# Mutating a minibinder against a flavodoxin-like protein

The target is a flavodoxin-like domain-containing protein from Methanomicrobiales.

Target sequence: MILIVYYSGEGHTEKVATVLAEKVGGRLARIEPVSEVGMFRKGMMPMFGTRAEIRPMKTDLSDVDFLVVATPVWSRKVPPYVNEYLAGVKNAAGKPFSVLAEMGGSGGENAVEIVRKSLEAKGMRFVSSAVTVESEVDAGRFGPTIEEFARTIAGVAAPAS

Starting binder sequence: QNHFPIFSDEEIEELIKELKKHKKNMDDEDRYSFLHGFFKKFLPDKKVDELLKETFPKVKKKLKKFLKNITLKTAKKFFKELKKELKEFLKKQ

Backbone model:
Amino acid sequence: MILIVYYSGEGHTEKVATVLAEKVGGRLARIEPVSEVGMFRKGMMPMFGTRAEIRPMKTDLSDVDFLVVATPVWSRKVPPYVNEYLAGVKNAAGKPFSVLAEMGGSGGENAVEIVRKSLEAKGMRFVSSAVTVESEVDAGRFGPTIEEFARTIAGVAAPAS
Amino acid sequence: QNHFPIFSDEEIEELIKELKKHKKNMDDEDRYSFLHGFFKKFLPDKKVDELLKETFPKVKKKLKKFLKNITLKTAKKFFKELKKELKEFLKKQ
């Protein structure tokens, strides 16, 4: 099973994750905050790596063959809900993963690095990353990026013959 | 706009608490992230990066000075200085 875990505040990350799921035959799992932080915390707190409570969700990867984490970029870092999910990941050692970051204009590579380091610390194997830009998502110009990303994931996640 | 703080005293005190915990371990990426978060309230991401491309050494120096004596008063002074940089940037647009 390819599992695509994502958080989406404005819908851009969800749109891109949904297209990815269709292309790879993946299962979507939305990170659901207990409550949304306000503009102050969204802007000023991400550099501290803060966590915020999320609704219960699948964090045990025993039956997962490939994980994708899709996140928006907040102040060149990741949202606290994604940090909370990552902290809860278990039974993940040796499993492959990829990261998708959706940014307004910058910081996508830094957000990818944060997620990558967290999952590698859990024993996971980094495969690839992709970055999409909000304006390109709005204009529908993200197809080739997601096709290439999906192809790599499908190539790794393909059933052994 | 110039007459009102950007953040409430409660929000600034929350930020001060976190800054005191992290100030010894901040690198330039963390400083950039902090400053980016502030200016993002007023500008699109690409415009924030344009502003910081020119001003980051200057505003980083102001941030480091603020981090040596973190109080509600010094935080408010620091944010006023950042608003001045924003005003100068907007004049050039």

Every structure and binding effect here is a computer prediction, not a measurement.

## Glu11→Gln

Binder Glu11, in helix 1, rests against target Phe40. What does removing its charge do?

Result: The mutant is predicted to bind better and becomes the template, the best design so far, on which further mutations are made. Gln11 still meets Phe40, and a neutral amide may suit that nonpolar ring better. Binder Leu15 trades target Phe48 for Met45, while binder Phe34 gains Phe48.

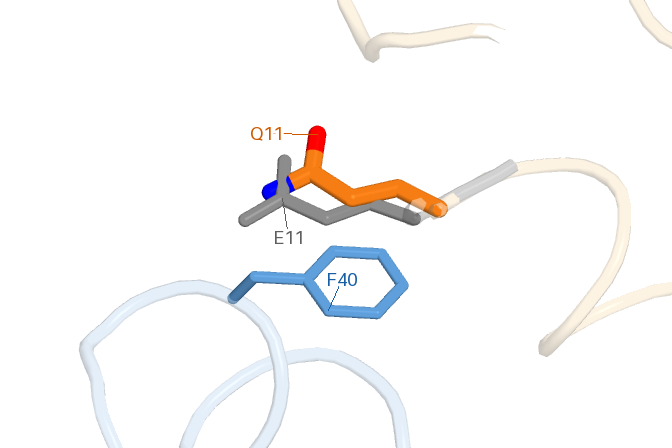
Glu11→Gln beside Phe40, with the old side chain gray, the new one orange and target residues blue. The close-ups each come from a single predicted structure, whose polar contacts are dashed; a bond that most other predictions lack is treated as absent in the text.

## Ser33→Asn, Phe38→Leu, Lys46→Ser

In helix 2, Ser33 contacts target Met47 and Lys77 and hydrogen-bonds to the Ser75 backbone, while Phe38 meets Met44. Lys46, in helix 3, grazes target Gly104 and Gly105. How does the triple mutant fare?

Result: It is far inferior by the score, with no reliable placement on the target. Crowding at 33 or lost nonpolar surface at 38 could be responsible.

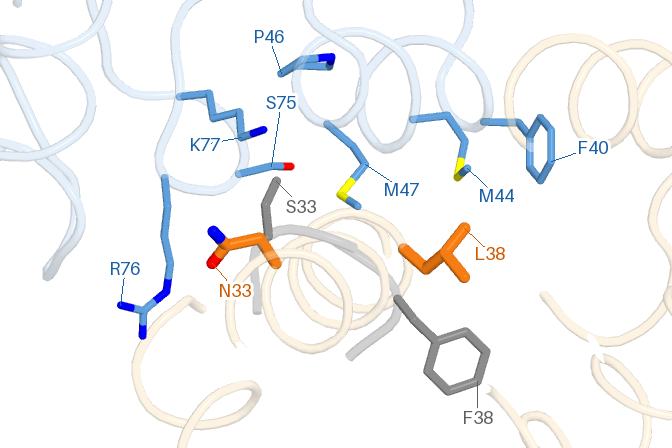
Ser33→Asn and Phe38→Leu with target Phe40, Met44, Met47, Ser75 and Lys77.

## Gln11→Ile, Leu15→Phe

Both helix 1 residues touch target Phe40, and Leu15 also reaches Met44 and Met45. Does greasier, bulkier chemistry help?

Result: Predicted binding is much worse, and the docking becomes uncertain. The ring may overfill the space at 15, though Ile11 could equally be at fault.

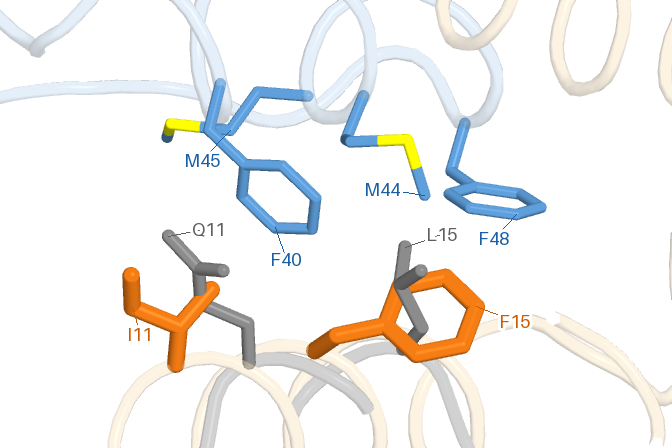
Gln11→Ile and Leu15→Phe with target Phe40, Met44, Met45 and Phe48.

## Ser33→Asp, Asp49→Gln

Ser33 bonds to the target's Ser75 backbone, and Asp49, in helix 3, to target Ser106. What follows from exchanging both polar groups?

Result: The mutant is predicted to bind far worse and finds no dependable position. Either hydrogen bond may need the original side chain's geometry.

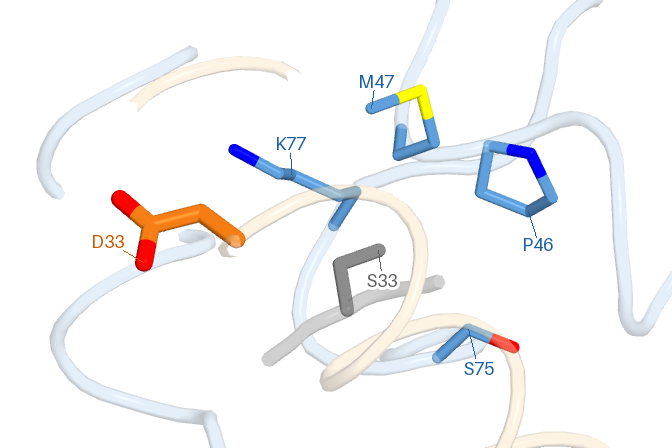
Ser33→Asp overlaid on the template's pose, near target Met47, Ser75 and Lys77.

## Met26→Ala, Phe34→Leu

Met26, in a binder loop, lies against target Met47. Phe34, in helix 2, covers target Met44, Met47 and Phe48. Can both shrink?

Result: By the score this mutant is greatly inferior, and its binding mode is unresolved. Together the mutations may strip too much cover from Met47.

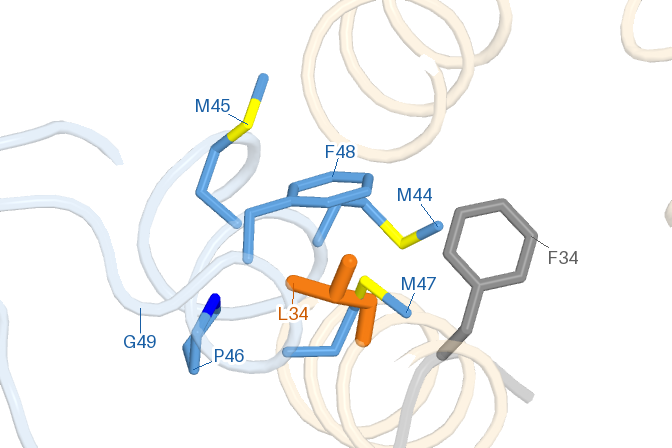
Phe34→Leu overlaid on the template's pose, near target Met44, Met47 and Phe48.

## Ser33→Lys, Lys46→Phe

Ser33 sits against target Met47, Ser75 and Lys77, while Lys46 skims Gly104 and Gly105. How do these replacements perform?

Result: Much worse binding is predicted, without a trustworthy complex. Lys33 might be repelled by target Arg76 and Lys77. All three failed mutants at 33 enlarge the serine, suggesting limited room, but each carries other mutations.

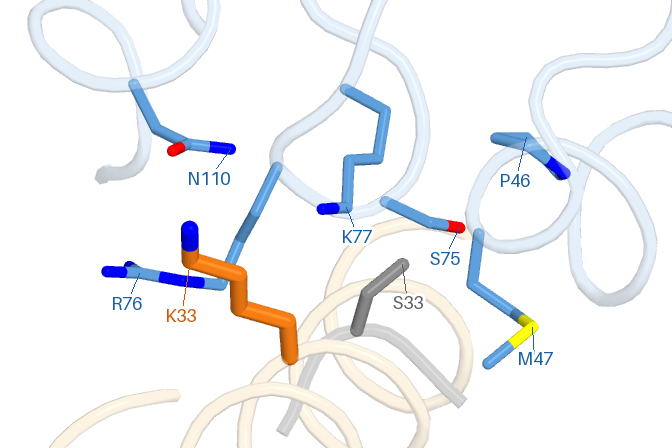
Ser33→Lys overlaid on the template's pose, near target Met47, Ser75, Arg76 and Lys77.

## Phe34→Leu

Phe34 contacts target Met44, Met47 and Phe48. What does leucine do on its own?

Result: Predicted binding is about the same, so the template keeps Phe34. Leu34 holds both methionines but loses Phe48, which binder Leu15 picks up in place of Met45. The ring seems dispensable, casting suspicion on Met26→Ala in the earlier pair.

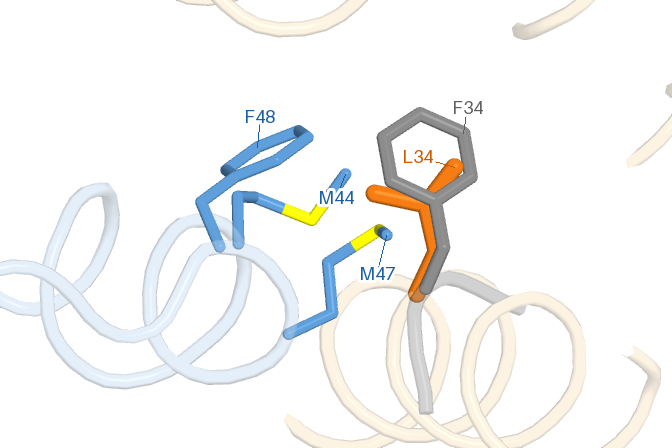
Phe34→Leu with target Met44, Met47 and Phe48.

## Glu14→Asp, Glu29→Lys

Glu14, in helix 1, forms a salt bridge with target Arg41 and touches Met45. Glu29, in helix 2, pairs with target Arg76 and hydrogen-bonds to Asn110. What if one is shortened and the other reversed in charge?

Result: The mutant is far inferior by the score and cannot be placed with confidence. Asp14 may fall short of Arg41, and Lys29 may repel Arg76.

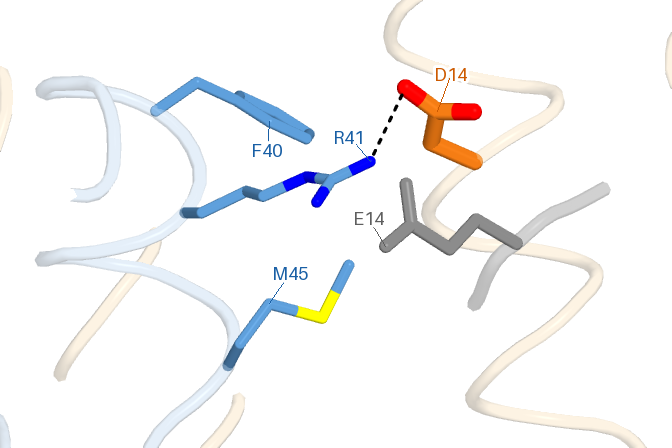
Glu14→Asp with target Phe40, Arg41 and Met45.

## Glu18→Ile

Glu18, in helix 1, lies against target Met45 and Phe48. Does a hydrophobic residue suit these neighbours?

Result: This single mutation is predicted to bind far worse, leaving no convincing pose. Isoleucine branches close to the backbone and may fit the site or the helix less well than a longer, flexible chain.

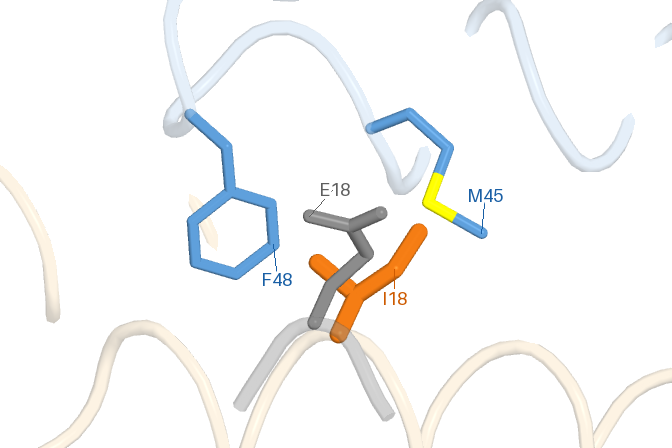
Glu18→Ile with target Met45 and Phe48.

## Lys41→Ile

Binder Lys41, in helix 2, has no lasting contact with the target. What does isoleucine change?

Result: The mutant is roughly level by the score and is not adopted. Ile41 reaches target Met39 and Met44, but losses may offset this: binder Leu15 gives up Phe40 and Met45 while gaining Phe48, and binder Ser33 loses Met47.

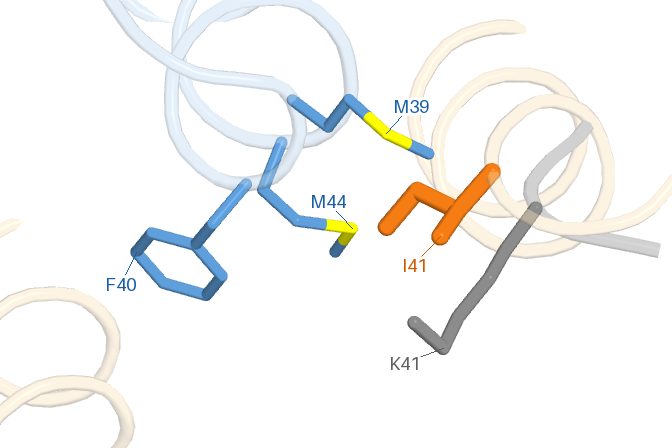
Lys41→Ile with target Met39, Phe40 and Met44.

## Phe7→Arg, Glu14→Gln, Phe34→Tyr

Phe7, in a binder loop, leans on target Phe40 and Met44. Glu14 pairs with target Arg41, and Phe34 covers Met44, Met47 and Phe48. What is the combined effect?

Result: The mutant is predicted to bind much worse, with no settled orientation. It adds polar groups at two hydrophobic contacts and removes a salt bridge, any of which could matter.

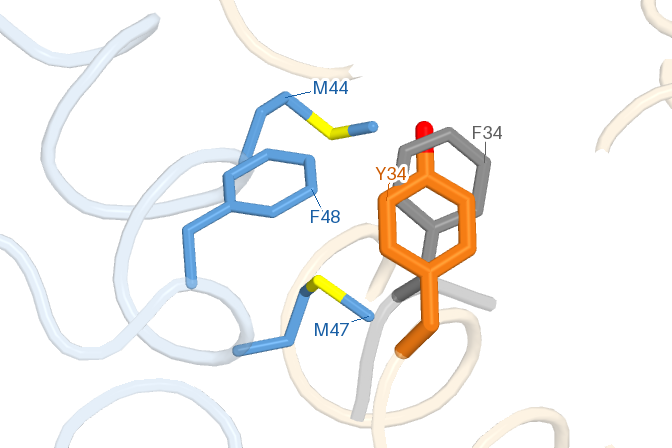
Phe34→Tyr overlaid on the template's pose, near target Met44, Met47 and Phe48.

## Glu18→Gln, Phe34→Leu, Lys41→Ile

Glu18 touches target Met45 and Phe48, Phe34 touches Met44, Met47 and Phe48, and Lys41 has no steady partner. How do the three mutations behave together?

Result: The mutant is superior by the score and becomes the template. Gln18 keeps both contacts, Leu34 meets Met44 and Phe48, and Ile41 meets Met44. Binder Leu15 gains Phe48 and Glu14 nestles against Arg41, though Phe7 loses Met44. Since Leu34 and Ile41 are each neutral alone, the gain may come from uncharged Gln18 or from the combination.

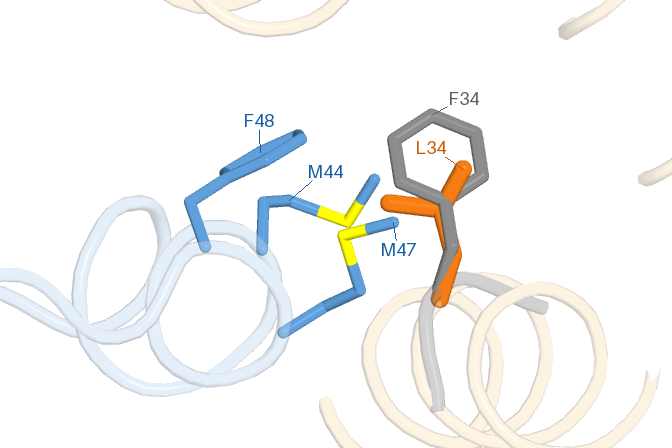
Phe34→Leu with target Met44, Met47 and Phe48.

## Glu29→Ile, Ile41→Asn

Glu29 bonds to target Arg76 and Asn110, and Ile41 rests on Met44. What happens when the polar site turns nonpolar and vice versa?

Result: Predicted binding is far worse. Ile29 only brushes Asn110, and Asn41 only brushes Met39 and Phe40. Binder His36 loses Arg76, while binder Phe79 gains Met44. An earlier template tolerates lysine at 41, so the lost Glu29 bonds are the likelier cause.

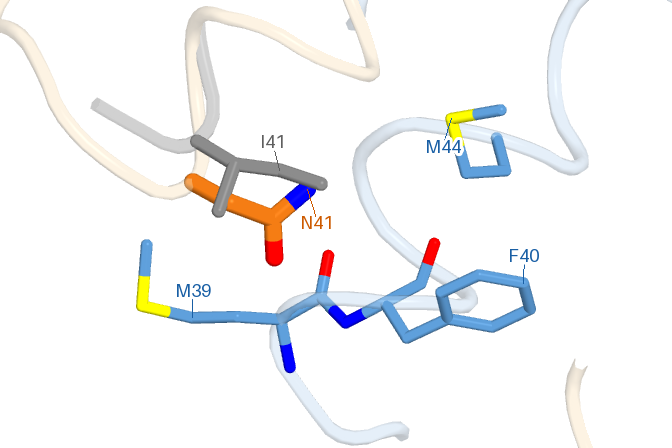
Ile41→Asn with target Met39, Phe40 and Met44.

## Lys17→Glu

Lys17, in helix 1, makes no persistent target contact. Does reversing its charge matter?

Result: The score is essentially unchanged, and Lys17 stays. Glu17 also lacks a steady partner, which probably explains the indifference.

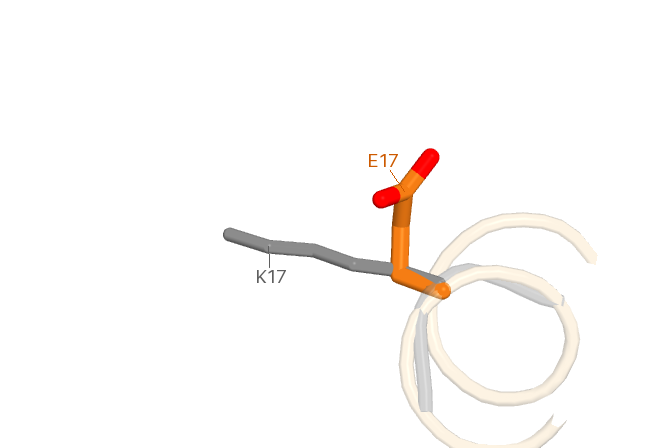
Lys17→Glu, with no target residue near enough to draw.

## Lys40→Ser, Thr55→Val

Neither binder Lys40, in helix 2, nor Thr55, in helix 3, touches the target consistently. What comes of replacing both?

Result: The mutant is predicted to bind better and takes over as template. Ser40 grazes target Gly43 and Ser75, and Val55 makes no steady contact. These contacts do not explain the gain, and neither mutation is tested alone.

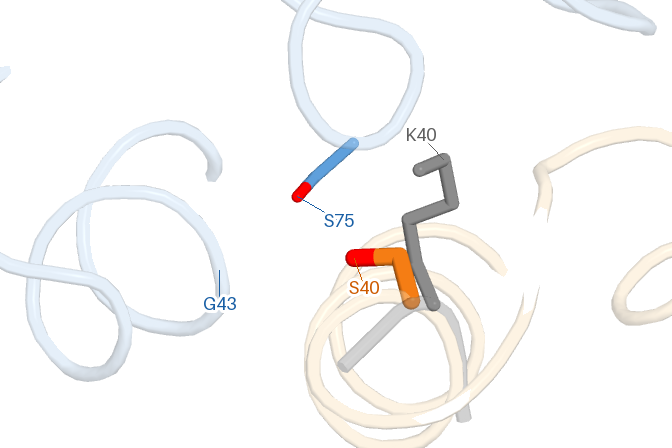
Lys40→Ser with target Gly43 and Ser75.

## Leu19→Ile, Asp30→Val, Asp49→Leu

Leu19, in helix 1, meets target Phe48. Asp30, in helix 2, touches target Met47 and forms a salt bridge with Lys77. Asp49 hydrogen-bonds to Ser106 and its backbone. Can branched hydrophobic residues stand in?

Result: The mutant is far inferior by the score, with no credible docking, and the template stands. Valine and leucine cannot reproduce the aspartates' bonds, a plausible cause, though Ile19 may contribute.

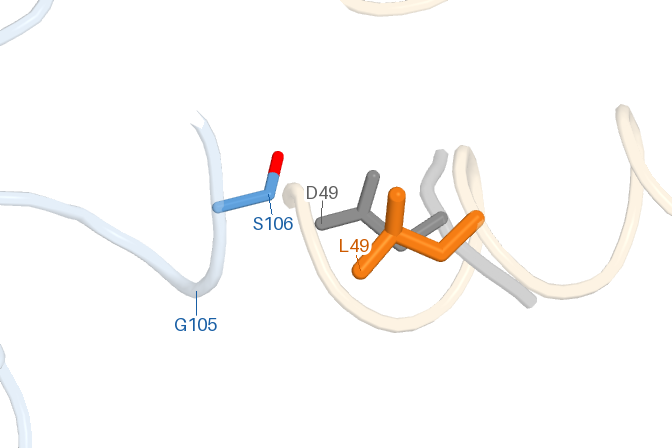
Asp49→Leu with target Gly105 and Ser106.

## The best design

The best design carries Glu11→Gln, Glu18→Gln, Phe34→Leu, Lys40→Ser, Lys41→Ile and Thr55→Val. It is predicted to bind far better than the starting binder, with a confidently modelled interface.

Final sequence: QNHFPIFSDEQIEELIKQLKKHKKNMDDEDRYSLLHGFFSIFLPDKKVDELLKEVFPKVKKKLKKFLKNITLKTAKKFFKELKKELKEFLKKQ

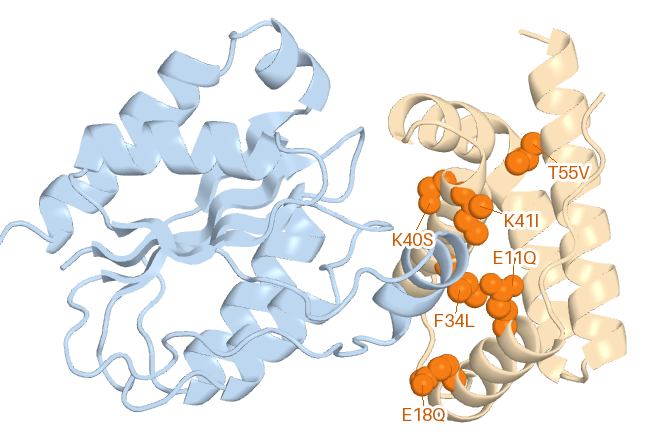
The final complex, with the target pale blue, the binder pale orange and mutated side chains as orange spheres.

## What this target wants

The predictions favor nonpolar cover for the target's helical patch of Phe40, Met44, Met45, Met47 and Phe48. Binder Phe7, Leu15, Leu19, Met26, Leu34, Phe38 and Ile41 supply it, with leucine and phenylalanine comparable at 34. Glutamine is favored at binder positions 11 and 18, beside target Phe40 and Phe48.

Around that patch, the predictions favor acidic partners: binder Glu14 for target Arg41, Glu29 for Arg76 and Asn110, Asp30 for Lys77, and Asp49 for Ser106. Serine appears best kept at 33, and Ser40 with Val55 is favored as a pair.

The clearest thing to avoid is isoleucine at 18. Replacing those acidic partners, enlarging 15 or 33, trimming 26 or 38, and charging 7 also look risky, though that evidence comes only from mutants with several changes.